# Designing a minibinder against an AsnC-type protein from Micrarchaeota

The surface covered by this binder pairs an exposed β-strand with a neighboring helix, and offers a mix of hydrophobic and charged side chains. It belongs to an HTH asnC-type domain-containing protein from Candidatus Micrarchaeota.

Target sequence: MNAPVLDGRDLALIEALRGDSRLSEKKLAKRTRIPMTTVHNRLKKLRDSGVIVQYTIRVDSAKLGRPLIAFVMVRASPGADQKKLLKFVASKEGVDEAAMVTGEFDILFRARVASMEELNELVVQELRKSDMVSDTRTMLCYELVEA

Starting binder, 86 residues: GRRRYRLLAEIDTRRSGEVTGKVVLFDDSDDGGSNDENAPNARVLLRFRQRLPRDLSSAAARRRAYAPMFAAVRVFSEAKAALEAQ

Predicted structure:
């Protein structure tokens, strides 16, 4: 398995799937002008190597009852296990992305919640219960564009 | 287009239990990008400071503690809707 070496055909397949991940191998072969047996083998290689991590969907969180989006920066307490804190934050309902970052704060996460009450439960109560959090800064999202 | 408005809603919590927050409307039509609420293009719609109680186990305590944060979300939401209606 030679996952780390990608060529132009591999990249073309990835780009076609970015546009529509539901494309069949037949449609992929037609669109990329790559023989279907090659498409099959290349996609298997991309999945087995972890270049393709997963197939997923993007949903409108407002239509699912979670219209409030916030970005929250977290400053960890001195001596806190930040990797443990990252996992703790990422596990919370409504949190869809979390990262350790450089700068004034240590962790940045995005939450999609139904209401400010739910956001306060997450930020004020759940995070505060942890001795790993010193400060937070919550910024309400005015507009979000996802590529 | 011609008029560029931007809303900032920011709520800070500190280890001490202090919570501060603000909702600011910026008129970025000529010059934007600063988050300085003291700048001439800034209009502070709401500002609050309070201290959270140590015990938030009861719904009544939470309602009292969260009231300014709910107000901030309401002010932010109303301002956003007004801008979108233009």
């Amino acid at each position: 398995m030679n996952a780390p070496v990608l060529d132009g055909r591999d990249l073309a397949l990835i780009e076609a799937l970015r546009g529509d991940s539901r494309l069949s191998e037949k449609k992929l072969a037609k669109r990329t002008r790559i023989p279907m047996t090659t498409v099959h083998n290349r996609l298997k290689k991309l999945r087995d190597s972890g270049v393709i991590v997963q197939y997923t969907i993007r949903v409108d969180s407002a239509k699912l009852g979670r219209p409030l989006i916030a970005f929250v920066m977290v400053r960890a307490s001195p001596g806190a296990d930040q990797k443990k804190l990252l996992k703790f934050v990422a596990s919370k309902e409504g949190v869809d992305e979390a990262a350790m970052v450089t700068g004034e704060f240590d962790i940045l996460f995005r939450a999609r919640v139904a209401s400010m009450e739910e956001l306060n439960e997450l930020v004020v109560q759940e995070l505060r219960k942890s001795d790993m959090v010193s400060d937070t800064r919550t910024m309400l999202c005015y507009e979000l564009v996802e590529a | 287009g011609r008029r560029r408005y931007r809303l900032l809603a920011e709520i800070d919590t500190r280890r001490s239990g202090e919570v501060t927050g603000k909702v600011v409307l910026f008129d970025d039509s000529d010059d934007g990008g600063s988050n300085d609420e003291n700048a001439p293009n800034a209009r502070v719609l709401l500002r609050f400071r309070q201290r959270l109680p140590r015990d938030l186990s009861s719904a009544a305590a939470r309602r009292r503690a969260y009231a300014p944060m709910f107000a901030a979300v309401r002010v932010f939401s109303e301002a956003k809707a007004a801008l979108e209606a233009q």

In the starting model, the binder's first strand ran along target residues Thr136 to Leu140, while its first helix lay against the target helix bearing Met116, Asn120 and Val124. All structures and affinities here were computed, and none was measured.

Each mutant was built on the template, meaning the best design up to that point, and compared with it. A substitution was carried forward only if predicted affinity rose.

## Thr13Ile

Binder Thr13, on the strand, hydrogen-bonded to target Thr136 through both backbone and side chain. With isoleucine there, predicted affinity held steady. The backbone pairing survived, and new contacts with target Val123, Val124 and Arg128 may have offset the lost hydroxyl.

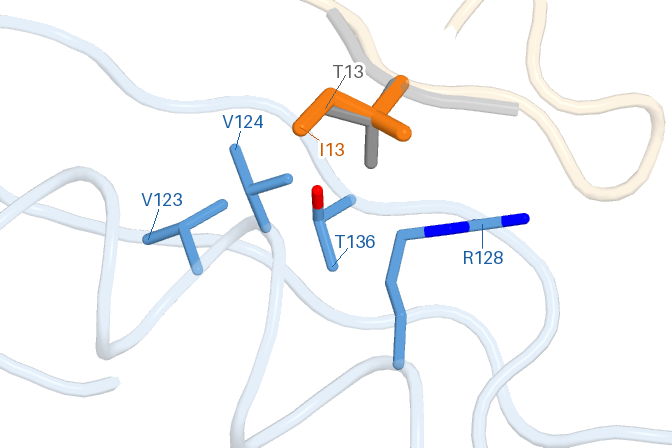
Thr13Ile beside target Val123, Val124, Arg128 and Thr136, with the old side chain gray, the new one orange and target residues blue. These views use one predicted model apiece and draw its polar contacts as dashes; the text counts only contacts that most of the models share.

## Leu52Glu

Leu52, in a binder loop, rested on target Val124. Glutamate left predicted affinity about the same. It found no lasting partner, which suggests that the leucine's contact was dispensable.

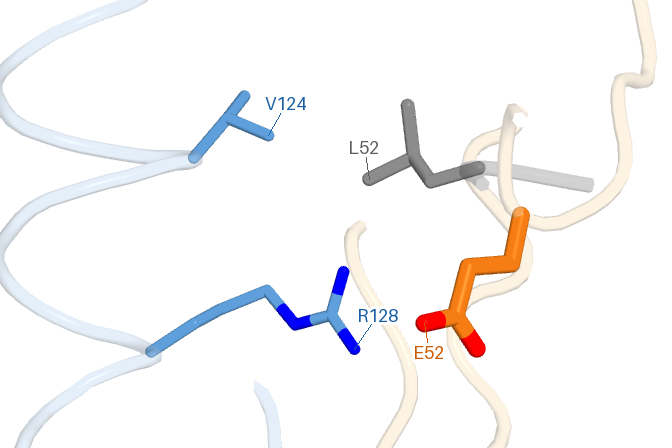
Leu52Glu near target Val124 and Arg128.

## Ala9Pro

Ala9, on the binder strand, lay against target Leu140 and paired with its backbone. Proline made predicted affinity fall sharply, and the binder could no longer be placed reliably. Proline lacks an amide hydrogen and restricts the backbone, so it probably disrupted the strand pairing.

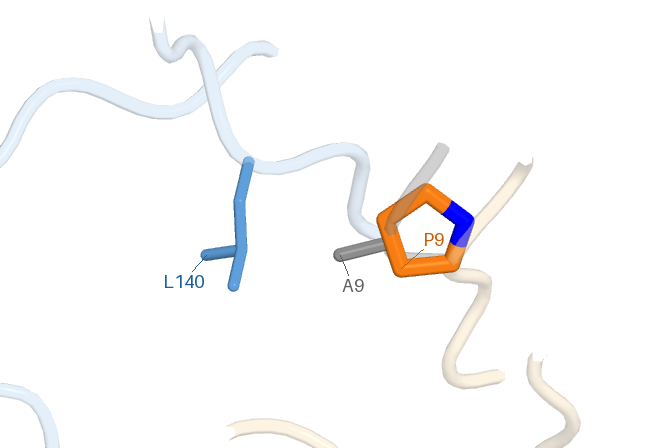
Ala9Pro with target Leu140.

## Leu56Ser

The binder's loop residue Leu56 touched target Gln125. Shrinking it to serine barely moved predicted affinity. Serine made no persistent contact, so this position appeared to contribute little.

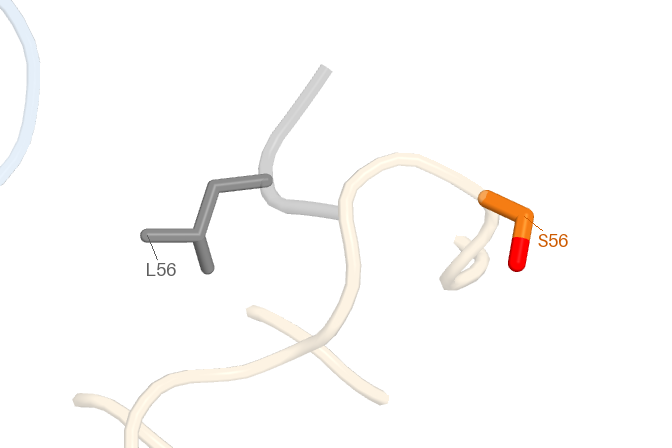
Leu56Ser, with the old binder overlaid on the new pose and no target residue near enough to draw.

## Ile11Tyr

Binder Ile11 formed a backbone hydrogen bond with target Thr138. The tyrosine mutant matched the template in predicted affinity. It kept that bond, leaned on target Met116 and Thr138, and hydrogen-bonded to Asn120. Fitting in the larger ring may have cost what these contacts gained.

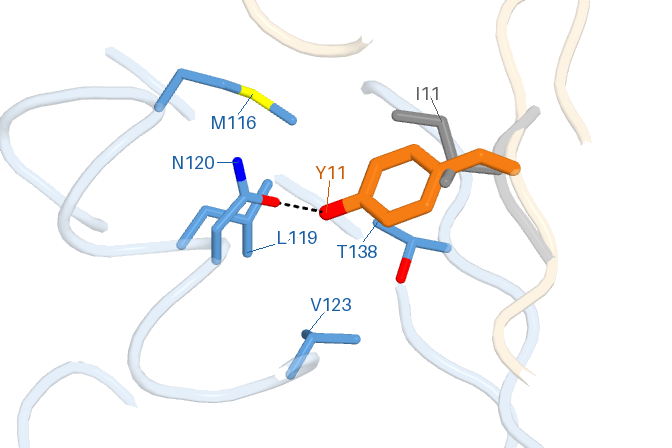
Ile11Tyr among target Met116, Leu119, Asn120, Val123 and Thr138.

## Val73His

Val73, on the binder helix, touched target Met116. With histidine, predicted affinity rose, and this mutant became the template. The ring reached target Leu68 and Leu140 as well as Met116, probably covering a hydrophobic patch that valine was too short to span. Binder Tyr66 also gained a hydrogen bond to target Glu121.

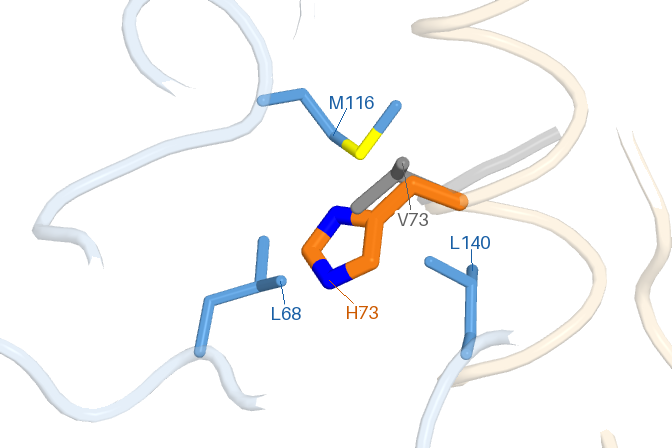
Val73His with target Leu68, Met116 and Leu140.

## Arg15Met

Just past the binder strand, Arg15 hydrogen-bonded to the backbone of target Asp131 and Val133, and lay against Ser134, pairing with it backbone to backbone. Methionine produced no real change in predicted affinity. Only the Ser134 contacts remained, implying that the arginine's charged tip added little.

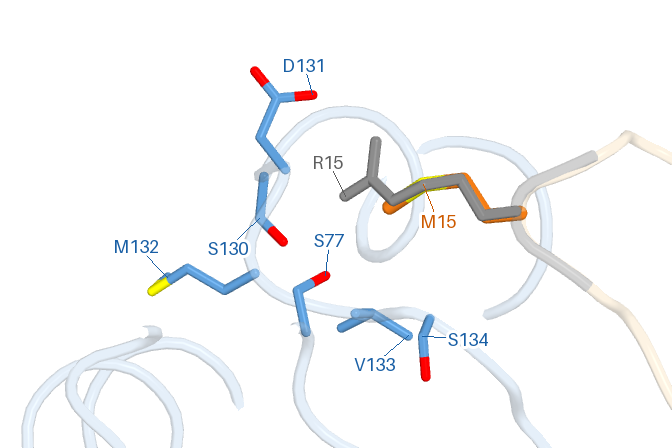
Arg15Met near target Ser77 and the stretch from Ser130 to Ser134.

## Glu10Tyr

Glu10, on the binder strand, formed a salt bridge with target Arg137. Predicted affinity stayed level with tyrosine in its place. The ring still lay against Arg137, and binder Arg14 and Arg15 gained hydrogen bonds that may have compensated for the missing charge.

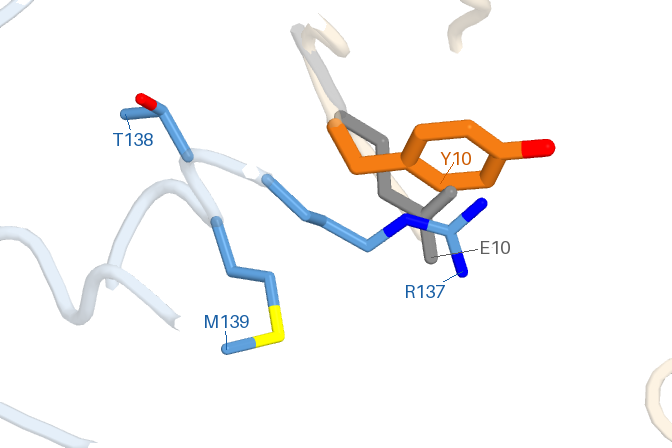
Glu10Tyr beside target Arg137, Thr138 and Met139.

## Asp12Arg

Binder Asp12 also formed a salt bridge with target Arg137. Reversing its charge caused predicted affinity to fall. The arginine paired with target Asp135 but sat close to Arg75 and Arg137, whose repulsion likely outweighed that gain.

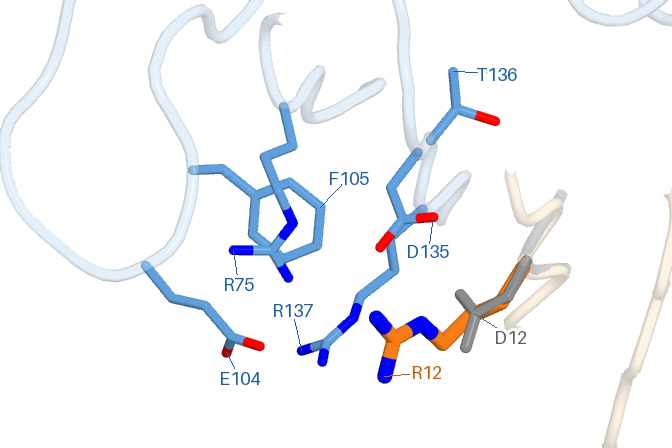
Asp12Arg with surrounding target residues, including Arg75, Asp135 and Arg137.

## Glu84Gln

Near the end of the binder helix, Glu84 only grazed target Tyr142. Glutamine made no appreciable difference to predicted affinity. Its contact was equally faint, as might be expected at the rim of an interface.

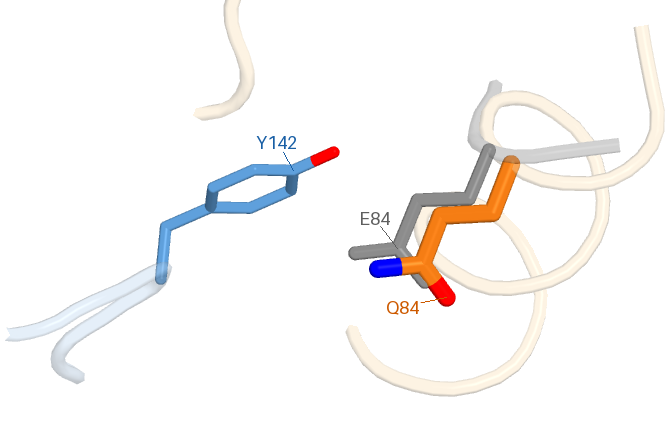
Glu84Gln near target Tyr142.

## Tyr66Phe

Tyr66, on the binder helix, lay across target Asn120, Glu121 and Val124 and hydrogen-bonded to Glu121. Removing its hydroxyl left predicted affinity essentially unchanged. Phenylalanine still covered Asn120 and Val124, so the hydrogen bond seemed optional. The salt bridge from binder Arg62 to Glu121 disappeared too.

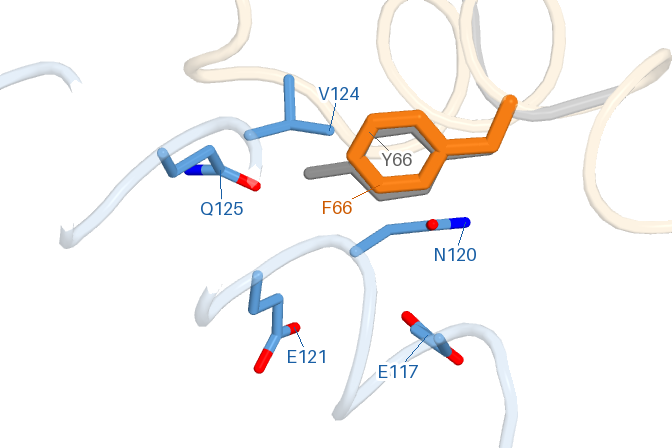
Tyr66Phe with target Glu117, Asn120, Glu121, Val124 and Gln125.

## Phe70Asn

One helical turn along, binder Phe70 sat against target Met116 and Glu117. Predicted affinity rose with asparagine, giving a new template that also retained His73. Asn70 hydrogen-bonded to target Asn120, while binder Thr13 gained bonds to target Arg128 and Tyr66 to Gln125. A small amide may suit this partly polar spot better than a bulky ring, letting the surrounding interface settle.

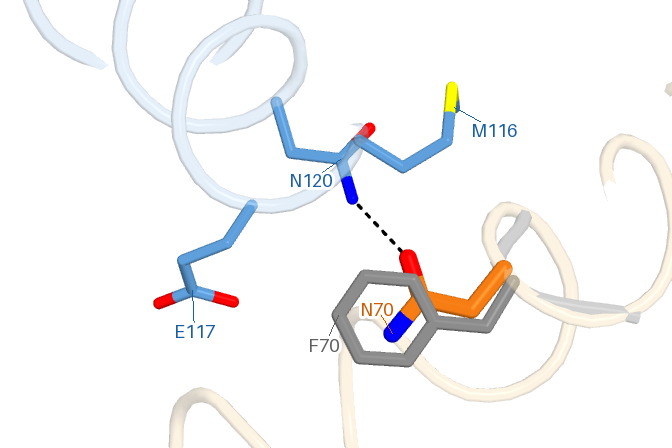
Phe70Asn beside target Met116, Glu117 and Asn120.

## Asp12Glu

Binder Asp12, still paired with target Arg137, was lengthened to glutamate. Predicted affinity remained comparable. Glu12 kept the salt bridge, although binder Glu10 lost its own. Taken with the arginine mutant, this suggests that charge mattered more than length at position 12.

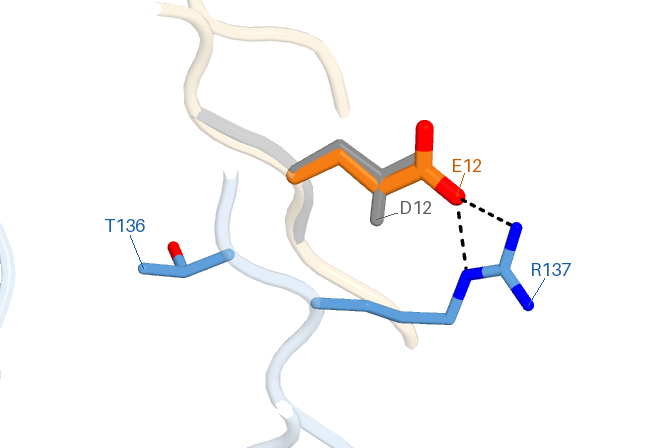
Asp12Glu with target Thr136 and Arg137.

## Met69Val

Met69, on the binder helix, touched target Asn120 and Val124. Swapping in valine brought a fall in predicted affinity. The shorter residue reached Asn120 but not Val124, which also lost contact with binder Leu52. Valine probably left a gap, and its branched shape is less suited to a helix.

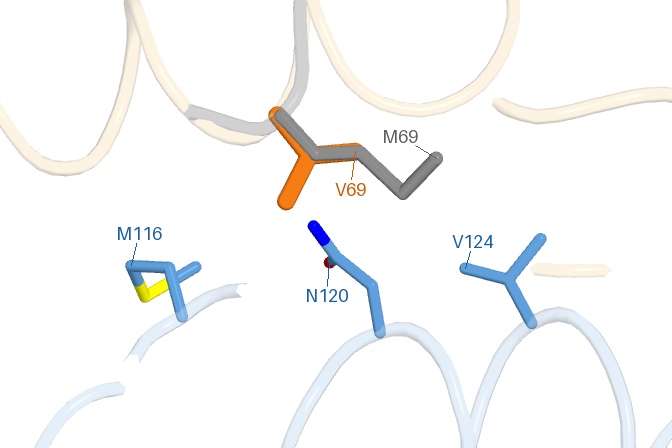
Met69Val near target Met116, Asn120 and Val124.

## Ile11His

Binder Ile11, paired with the backbone of target Thr138, was next changed to histidine. Predicted affinity fell. His11 kept the pairing and touched Thr138, but made neither the Met116 contact nor the Asn120 bond seen with tyrosine on an earlier template. A polar ring may have been poorly accommodated without such partners.

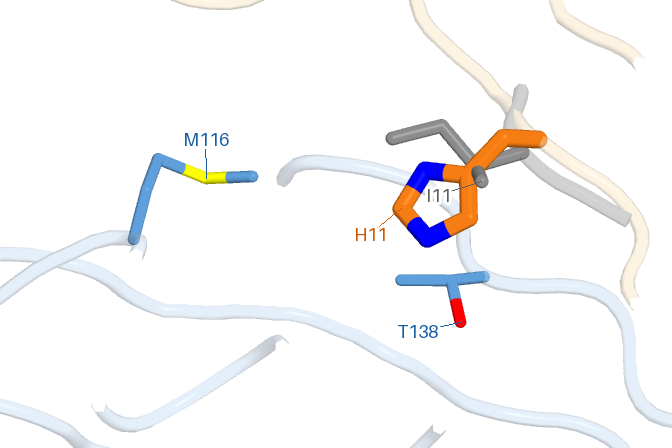
Ile11His with target Met116 and Thr138.

## Arg15Gln

In this template, binder Arg15 contacted only target Ser134, through packing and backbone pairing. The glutamine mutant had much the same predicted affinity. Like methionine, it preserved those contacts, which evidently did not require arginine.

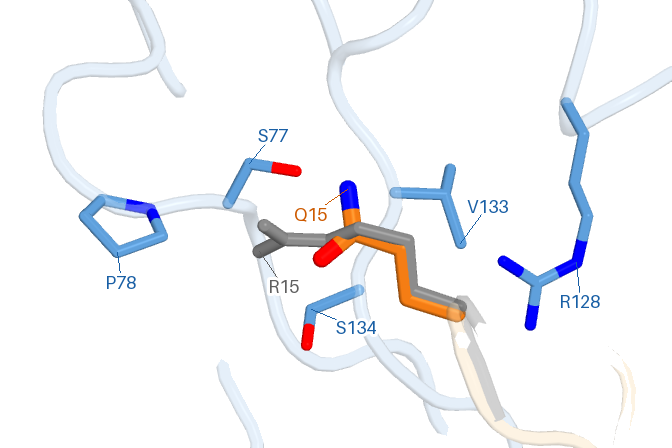
Arg15Gln near target Ser77, Pro78, Arg128, Val133 and Ser134.

## Leu56Tyr

Binder Leu56, resting on target Gln125, was enlarged to tyrosine. Predicted affinity neither rose nor fell noticeably. The ring added contact with target Val124, while binder Met69 lost it. With serine also tolerated, size seemed unimportant here.

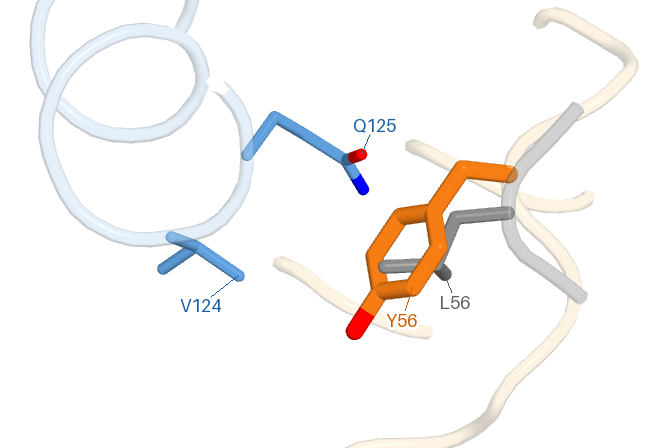
Leu56Tyr beside target Val124 and Gln125.

## Arg62Tyr

Arg62, early in the binder helix, formed a salt bridge with target Glu121. Tyrosine led to a fall in predicted affinity. It merely brushed target Glu117 and Glu121, so losing a positive charge beside these acids is a plausible cause. The bridge alone may not explain it, since Tyr66Phe had also lost it without penalty.

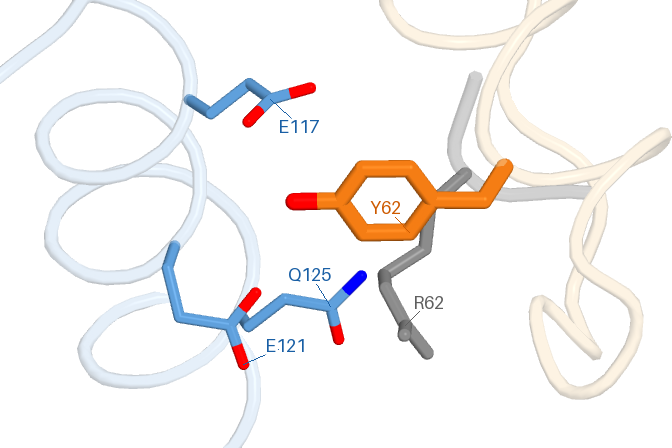
Arg62Tyr with target Glu117, Glu121 and Gln125.

## Leu7Arg

Leu7, on the binder strand, lay against target Tyr142. With arginine, predicted affinity fell steeply. Arg7 still touched Tyr142, but the binder shifted on the target, and binder Thr13 lost its bonds to target Arg128. A long, charged side chain probably could not take over leucine's hydrophobic fit.

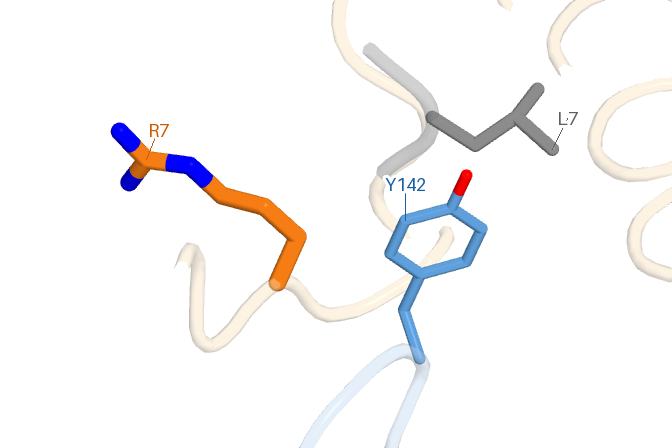
Leu7Arg near target Tyr142, with the old binder overlaid on the new pose.

## The resulting design

The best design was Val73His/Phe70Asn. Its predicted affinity was far above that of the starting binder, and its interface was modelled with confidence.

Final sequence: GRRRYRLLAEIDTRRSGEVTGKVVLFDDSDDGGSNDENAPNARVLLRFRQRLPRDLSSAAARRRAYAPMNAAHRVFSEAKAALEAQ

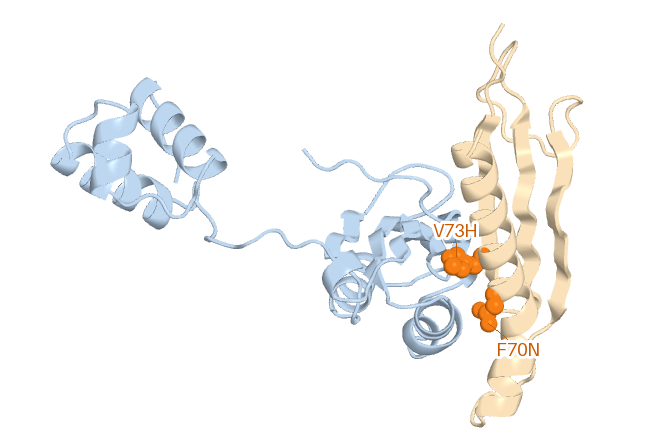
The final complex, with the target pale blue, the binder pale orange and the substituted side chains as orange spheres.

## What this target wants from a binder

The predictions favor an unbroken binder strand, with positions 9, 11 and 13 pairing with the backbone of target Leu140, Thr138 and Thr136. Along it, they favor leucine at 7 against target Tyr142, isoleucine or tyrosine at 11, and an acidic residue at 12 facing target Arg137.

On the binder helix, they favor histidine at 73 spanning target Leu68, Met116 and Leu140, and a small amide at 70 bonding to target Asn120. A long hydrophobic residue at 69 and an aromatic ring at 66 cover target Val124, while arginine at 62 complements Glu121. Binder Phe76 and Lys80 also met target Tyr142, but were never varied.

Binder positions 10, 13, 15, 52, 56 and 84 tolerated the substitutions tried, and extra contacts alone did not guarantee a predicted gain. The models argue most strongly against proline at 9 and arginine at 7, and also against a positive charge at 12, histidine at 11, valine at 69 and tyrosine at 62.